Design review of an antibody Fv against a MerR family regulator

An arginine on one of the target's helices is the most distinctive residue of this site, met by both antibody chains in the starting model. The target is a MerR family transcriptional regulator from unclassified Bacteroidota, possibly just one domain of it. Nothing here is measured in a laboratory: the structures are predicted, and every effect is judged from the computed interface.

Target sequence: MDKMYYKISEVSQMLGETYATLRFWESEFADRLRIHKIKGTRYYKDEDIETIKNIQYLLRKAGCTIEGAKAKLANDTHRVAARRDVSERLRAVRDELLAIRREINTTSFTDDVIID

Starting design: VH: EVQLVESGAEVKKPGASVKVSCKASGYTFTEYSMHWVRQAPGQRLEWMGWILVKLGMSKYSQKFQDRVTITRDTSASTAYMELSSLRSEDTAIYYCAREDESDSDDDDDDYYGYLDYWGQGTLVTVSS VL: QSALTQPASVSGSPGQSITISCTGTSSDVDYQTVDSWFQQHPGKAPKLMLYDRSFRASGVSSRFSGSKSGNTASLTISGLQAEDEADYYCSSFTSSNKVVFGGGTKLTVL

Folding the sequences together gives this model.
Amino acid sequence: MDKMYYKISEVSQMLGETYATLRFWESEFADRLRIHKIKGTRYYKDEDIETIKNIQYLLRKAGCTIEGAKAKLANDTHRVAARRDVSERLRAVRDELLAIRREINTTSFTDDVIID
Amino acid sequence: EVQLVESGAEVKKPGASVKVSCKASGYTFTEYSMHWVRQAPGQRLEWMGWILVKLGMSKYSQKFQDRVTITRDTSASTAYMELSSLRSEDTAIYYCAREDESDSDDDDDDYYGYLDYWGQGTLVTVSS
Amino acid sequence: QSALTQPASVSGSPGQSITISCTGTSSDVDYQTVDSWFQQHPGKAPKLMLYDRSFRASGVSSRFSGSKSGNTASLTISGLQAEDEADYYCSSFTSSNKVVFGGGTKLTVL
Repeated sequence: MDKMYYKISEVSQMLGETYATLRFWESEFADRLRIHKIKGTRYYKDEDIETIKNIQYLLRKAGCTIEGAKAKLANDTHRVAARRDVSERLRAVRDELLAIRREINTTSFTDDVIID
Repeated sequence: EVQLVESGAEVKKPGASVKVSCKASGYTFTEYSMHWVRQAPGQRLEWMGWILVKLGMSKYSQKFQDRVTITRDTSASTAYMELSSLRSEDTAIYYCAREDESDSDDDDDDYYGYLDYWGQGTLVTVSS
Repeated sequence: QSALTQPASVSGSPGQSITISCTGTSSDVDYQTVDSWFQQHPGKAPKLMLYDRSFRASGVSSRFSGSKSGNTASLTISGLQAEDEADYYCSSFTSSNKVVFGGGTKLTVL
């Protein structure tokens, strides 16, 4: 295992969330986020990061309130993770299509204008 | 330049409520947290609570949990603190303070933040 | 809310160095790592002097330095000047996601 635990700075960088947001979510979702602490320092496991990704998805992408997100996580965590995964895949496809469109626009040399 | 400008002084009677505003400028308001801290005359600084501005969600110290509400209006770049059921011991200067975060990548300790900019303070006087 | 422990007052003569200590609790539930220092002149808002234990805030003189051992932090002011006379507060963002201040130390410059 290359890394057993992550520090809050690493989680912040990976997920694009401030320390304040991560601390807030830890408090709010305490029954599902049990972050290991040694002398006040937080150590996040992969399982913790997956839970935080689900919270992030529900609040930022799915538009849930805090209470709505708690309910969805309590009822079916697998469904939340699956919907997050689909959303990520669709975004990746869209980004690829946009990149292809830009490539066509920039390398769409005017075949009807430029001749050797 | 970062500035936090608070609303003017207030005089209130016991049992009333007060709502202090804190208008932020010089930075992207939603990317930082805001804290509220008060200081009674001749007394120590006392933390009241904070708001995660991006989400509009607040947490409060146990002492004030039942009487304080911290909110914000992102379109006005303004945070608010409302304290209800005022008593004479609530006479104090109320500060808003912005939280920033350390970017030390080599730190083995857990860094939560620091209060880098403060409003000028709002005097709230509660007298019968 | 528990307070961080600071001495109530400290004094020094111009040109001397003085040190203000600040100690938090080491509870597993609410570990208090002292991380910031503030200067407050009468009638003014607190001003951040040091953050992240020893980094100076913008515009703060190099006469101000900080150190930490465990949950005890120290603020040292070298080359003491009359304008350093103020109240000094330490603070902690605790492990339970709260902010706690020390009781304040009044620095008198004789």

Binder residues carry HC or LC, for heavy or light chain, and are numbered sequentially along each chain, not by an antibody scheme. Residues without a prefix belong to the target.

The arginine is R23. It forms a salt bridge with HC E99 and lies against HC Y112, LC F93 and LC N97. Nearby, CDR-H2 covers a largely hydrophobic helical surface made of A20, T21, F24, W25 and I66, with HC K59 pairing with E28. CDR-H3 and the light chain loops also reach the strands and loop from K37 to R42. Each mutant is built on, and compared with, the working design, meaning the best so far.

HC E101→D comes out behind in the prediction. The original CDR-H3 glutamate rests on T18 and Y19 and hydrogen bonds to the backbone of Y19 and A20, where a helix begins. Exposed backbone NH groups at a helix start suit a carboxylate. Aspartate keeps the charge but is one carbon shorter and may not reach, though the model cannot place this mutant reliably enough to show it.

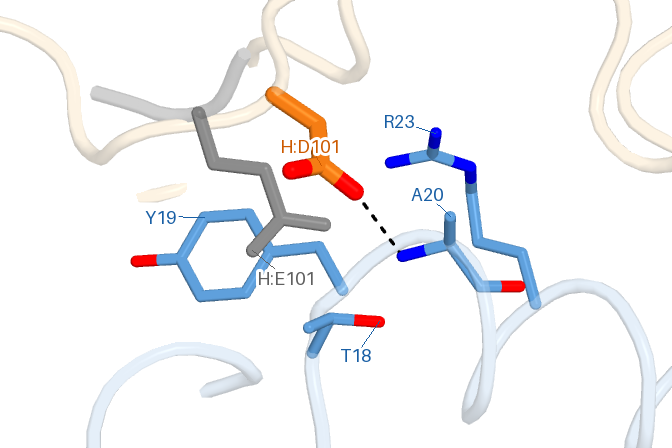
HC E101→D beside T18, Y19, A20 and R23, with the old side chain in gray, the new one in orange and target residues in blue. Dashes in these pictures mark polar contacts in a single prediction; a bond that most other predictions lack is treated as absent in the text.

With LC N97→L, the design falls behind in the prediction. This CDR-L3 asparagine lies against R23 and hydrogen bonds to its backbone and to R42. Leucine is similar in size but cannot make side-chain hydrogen bonds, and no dependable pose emerges. The spot probably needs a polar group as well as the right shape.

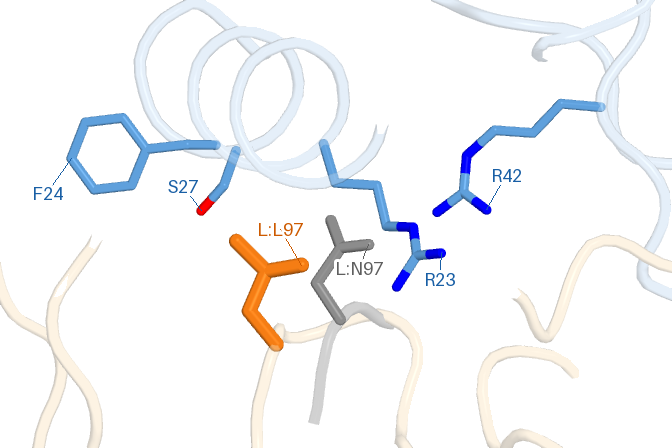
LC N97→L with R23, F24, S27 and R42.

LC F93→A also comes out behind. The phenylalanine, in the same loop, presses against R23, and an aromatic ring is a good partner for arginine's flat, charged end and its aliphatic stem. Alanine removes the ring, which plausibly leaves R23 poorly supported. The modelled complex becomes uncertain.

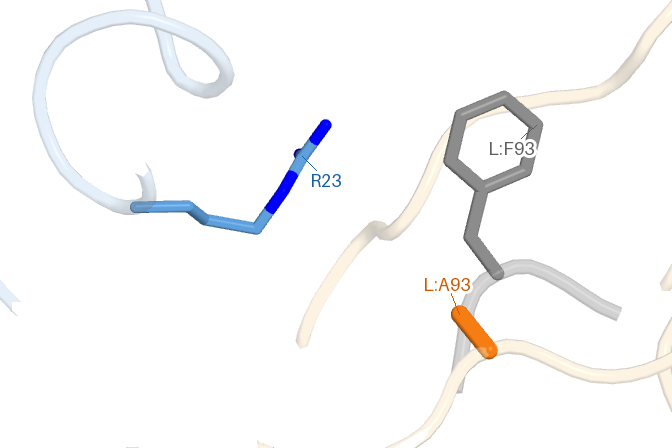
LC F93→A next to R23.

The prediction puts HC Y112→V + LC Y31→D behind. HC Y112, in CDR-H3, lies on R23 and hydrogen bonds to the backbone of G40, while LC Y31, in CDR-L1, covers K39 and G40. Both rings give way to much smaller side chains, and the binder no longer has a reliable placement. Either loss could be responsible.

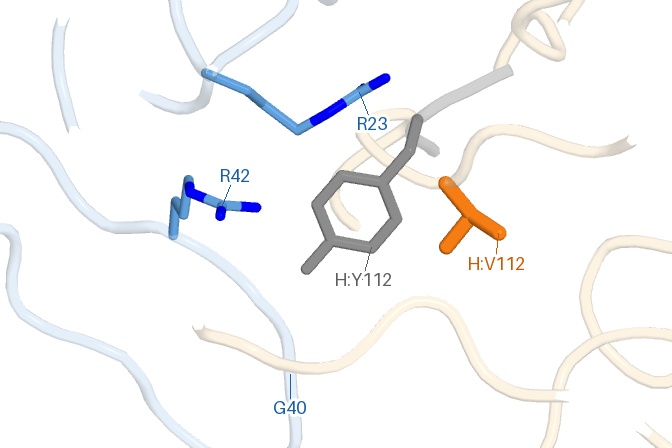
HC Y112→V near R23, G40 and R42.

HC D110→S + HC G113→S comes out behind. In CDR-H3, HC D110 sits against T41 and hydrogen bonds to the backbone of R42, whereas HC G113 has no lasting contact. Serine might fail to replace the aspartate at the strand, or might restrict a bend that glycine allows. Without a trustworthy pose, these explanations remain open.

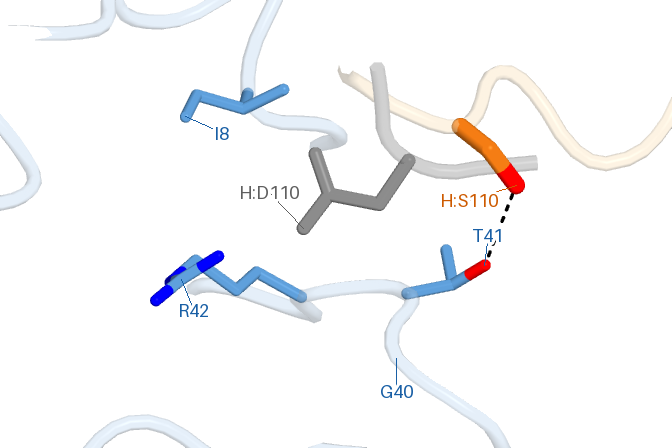
HC D110→S among I8, G40, T41 and R42.

HC S102→L + HC G113→Q trails the working design in the prediction. The serine only grazes Y19 and the glycine has no steady partner, so lost contacts do not explain why the pose becomes uncertain. Both mutants that replace HC G113 fare worse, hinting that CDR-H3 needs glycine there, but each carries a second change.

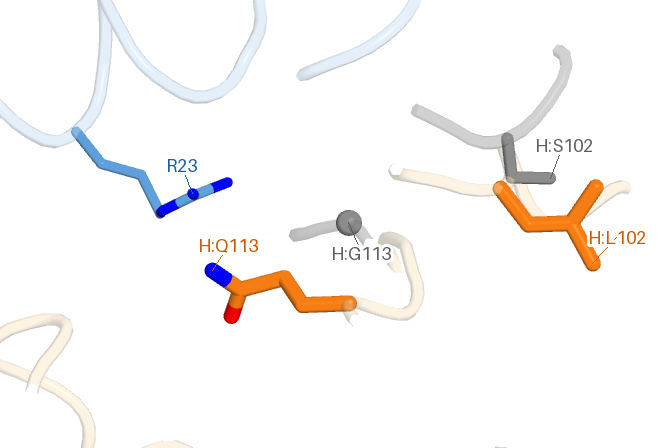
HC S102→L + HC G113→Q with R23.

For HC K54→W + HC M57→W, the predicted result is a step behind. In CDR-H2, the lysine sits close to the similarly charged R60, and the methionine fits against F24 and I66. The mutant removes that charge pairing but adds two bulky, rigid rings, and yields no convincing complex. Crowding is a plausible cause, though it cannot be assigned to either position.

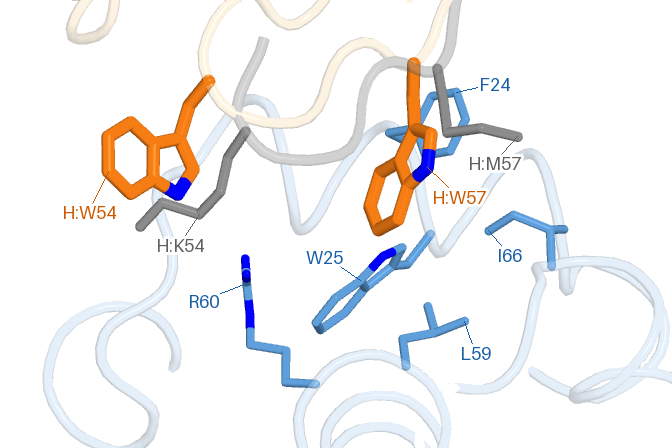
HC K54→W + HC M57→W facing F24, W25, L59, R60 and I66.

HC E101→R + HC S102→Y lands behind in the prediction. Arginine replaces the acid at the backbone of Y19 and A20 with a positive group, a poor match for a helix start, while tyrosine adds bulk where serine hardly touched Y19. The placement is unreliable. The result fits a need for glutamate at HC 101, although the tyrosine may contribute.

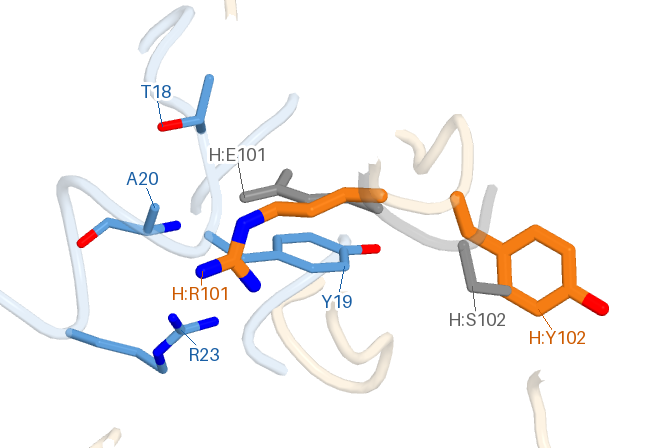
HC E101→R + HC S102→Y, laid onto the earlier design's pose, with T18, Y19, A20 and R23.

HC E101→D + LC Y31→D comes out behind. It combines the shortened acid near Y19 and A20 with removal of the ring over K39 and G40, and no clear pose results. Since HC E101→D is already unfavorable alone, this says little about the light chain change.

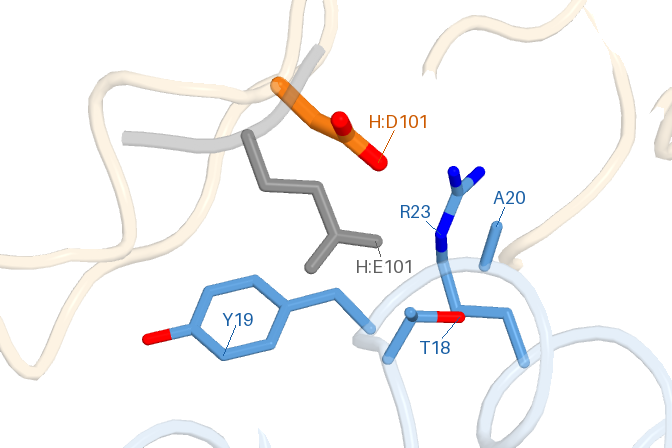
HC E101→D with T18, Y19, A20 and R23.

On its own, LC Y31→D finishes behind in the prediction. An acid near K39 might seem attractive, but the tyrosine lies across K39 and G40, and a glycine leaves backbone exposed for a flat ring to cover. Aspartate offers little such surface, and the model loses confidence in the complex. This change could by itself account for both earlier pairs that include it.

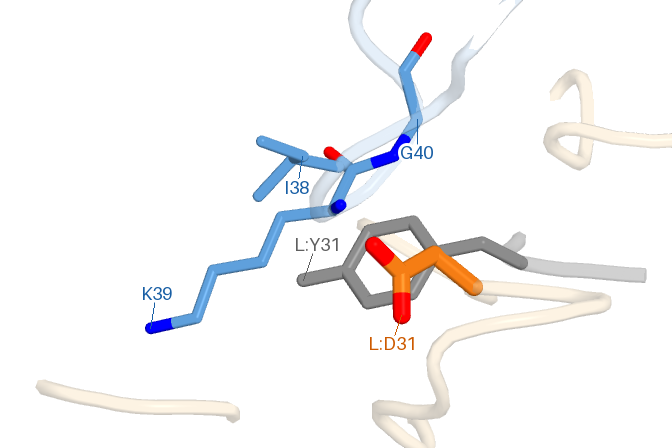
LC Y31→D beside I38, K39 and G40.

The prediction places HC L52→D + HC D109→E behind. The CDR-H2 leucine nestles against A20, T21 and F24, while the CDR-H3 aspartate only brushes T41. No reliable pose shows the new contacts. Burying a charge against a hydrophobic patch is the likelier problem, though the pair does not prove it.

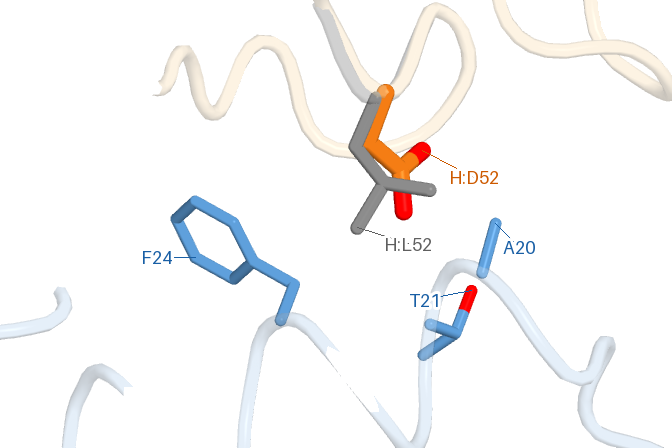
HC L52→D, laid onto the earlier design's pose, against A20, T21 and F24.

HC Y111→G + HC Y112→H comes out ahead in the prediction and becomes the working design. HC 111 only skims I8 and Y19, before and after. The histidine lightly touches Y19 and R23, giving up the tyrosine's packing on R23 and its hydrogen bond to G40. The hydrogen bonds from LC S95 to K37 and from LC N97 to R42 also disappear. These losses do not explain a gain; perhaps the slimmer CDR-H3 settles more easily. Neither change can be credited alone, but tyrosine is evidently not essential at HC 112.

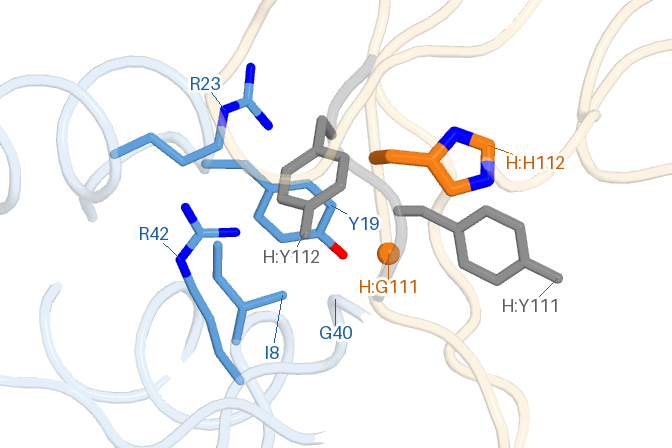
HC Y111→G + HC Y112→H with I8, Y19, R23, G40 and R42.

HC K54→D comes out far ahead in the prediction and is carried forward. Where lysine faced R60 with the same charge, aspartate forms a salt bridge. Its CDR-H2 neighbors gain contacts too, HC L55 with R60 and HC M57 with L59. In CDR-H3, HC D110 gains a backbone hydrogen bond to R42 but leaves T41, and HC S102 loses a backbone hydrogen bond to Y19. Turning repulsion into attraction probably lets CDR-H2 seat more fully, and the earlier tryptophan offered R60 no opposite charge.

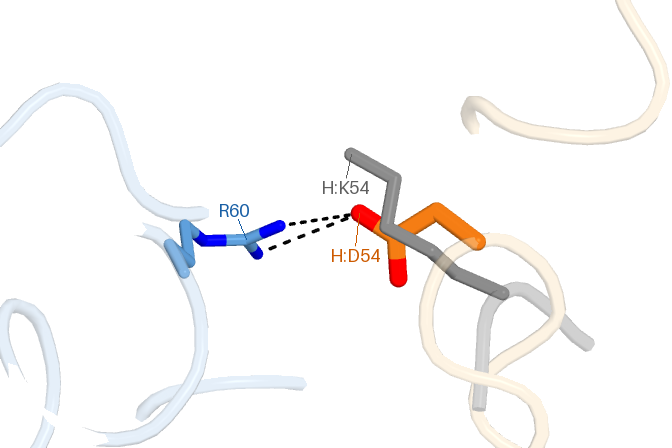
HC K54→D facing R60.

HC G111→Y + LC D30→G drops behind in the prediction, so the working design stays. In that design HC G111 makes a backbone hydrogen bond to R23, which the restored tyrosine trades for packing on Y19. HC D110 loses its backbone bond to R42, while HC K59 gains a hydrogen bond to S27. LC 30, in CDR-L1, has no steady contact in either form. Glycine at HC 111 may let the loop's backbone approach the target, although an indirect effect of the light chain change remains possible.

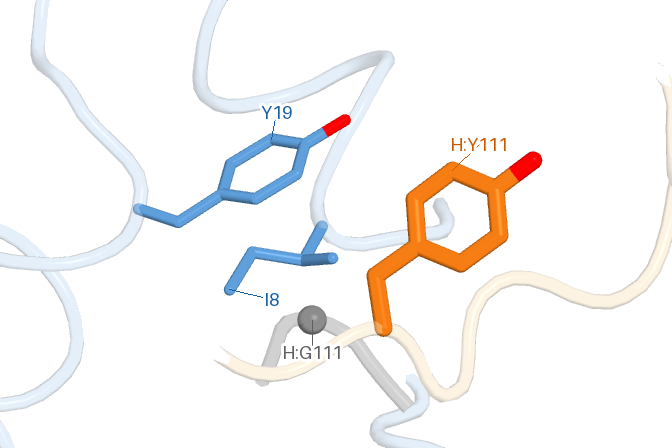
HC G111→Y near I8 and Y19.

HC D109→Y moves ahead in the prediction and joins the working design. The aspartate makes only glancing contact with S9 and T41, whereas the tyrosine packs against Y19, and neighboring HC D108 gains a backbone hydrogen bond to T41. A ring here seems to put an underused position to work, covering Y19 while HC 111 remains glycine.

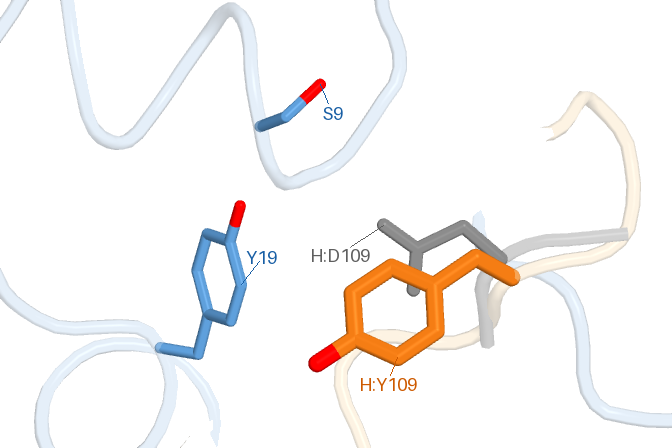
HC D109→Y with S9 and Y19.

HC Y32→H + HC S102→V comes out ahead, and both changes are kept. HC 32, in CDR-H1, has no lasting contact before or after, and valine grazes Y19 much as serine did. Elsewhere LC F93 regains its packing on R23, and HC E101 loses its hydrogen bond to A20. The contacts give no clear explanation, and the gain belongs to the pair.

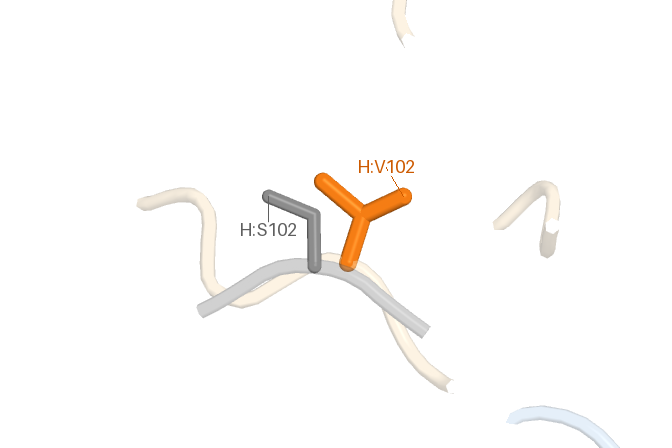
HC S102→V, with no target residue close enough to be drawn.

This last working design is the best overall, far ahead of the start in the prediction and with a confidently modelled interface. It carries HC Y32→H + HC K54→D + HC S102→V + HC D109→Y + HC Y111→G + HC Y112→H, with the light chain unchanged.

Final design: VH: EVQLVESGAEVKKPGASVKVSCKASGYTFTEHSMHWVRQAPGQRLEWMGWILVDLGMSKYSQKFQDRVTITRDTSASTAYMELSSLRSEDTAIYYCAREDEVDSDDDDYDGHGYLDYWGQGTLVTVSS VL: QSALTQPASVSGSPGQSITISCTGTSSDVDYQTVDSWFQQHPGKAPKLMLYDRSFRASGVSSRFSGSKSGNTASLTISGLQAEDEADYYCSSFTSSNKVVFGGGTKLTVL

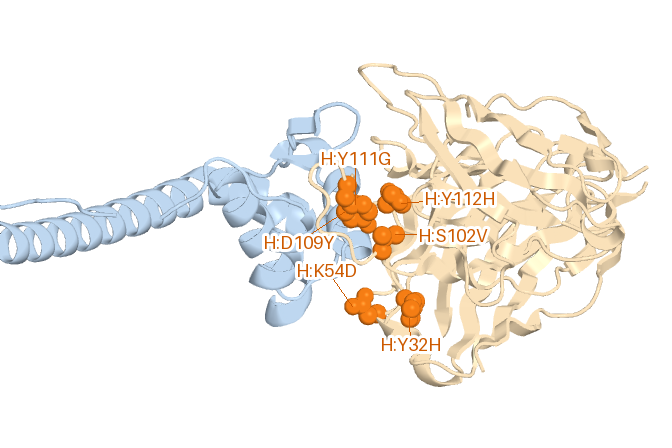
The whole final complex, with the target in pale blue, the binder in pale orange and side chains that differ from the start as orange spheres.

Against this target, the predictions most clearly favor an acid at HC 54, opposite R60. Beside it, the final model covers the A20, F24, W25, L59 and I66 surface with hydrophobic side chains at HC W50, HC L52, HC L55 and HC M57. R23 is held by an acid at HC E99, a ring at LC F93 and a polar amide at LC N97, and single changes support keeping those two light chain residues. The predictions also favor glutamate at HC 101 for the Y19 backbone, tyrosine at HC 109 for I8 and Y19, and tyrosine at LC 31 over K39 and G40. Salt bridges from HC K59 to E28 and HC D107 to K7, and backbone bonds along K37, T41 and R42, complete the modelled interface, though their individual worth is untested.

The predictions disfavor a positive charge facing R60, a shorter acid at HC 101, a nonpolar LC 97 and removal of the rings at LC 31 or LC 93. On the weaker evidence of paired changes, they also argue against a charge at HC 52, tryptophans at HC 54 and HC 57 together, and replacing the glycines at HC 111 and HC 113.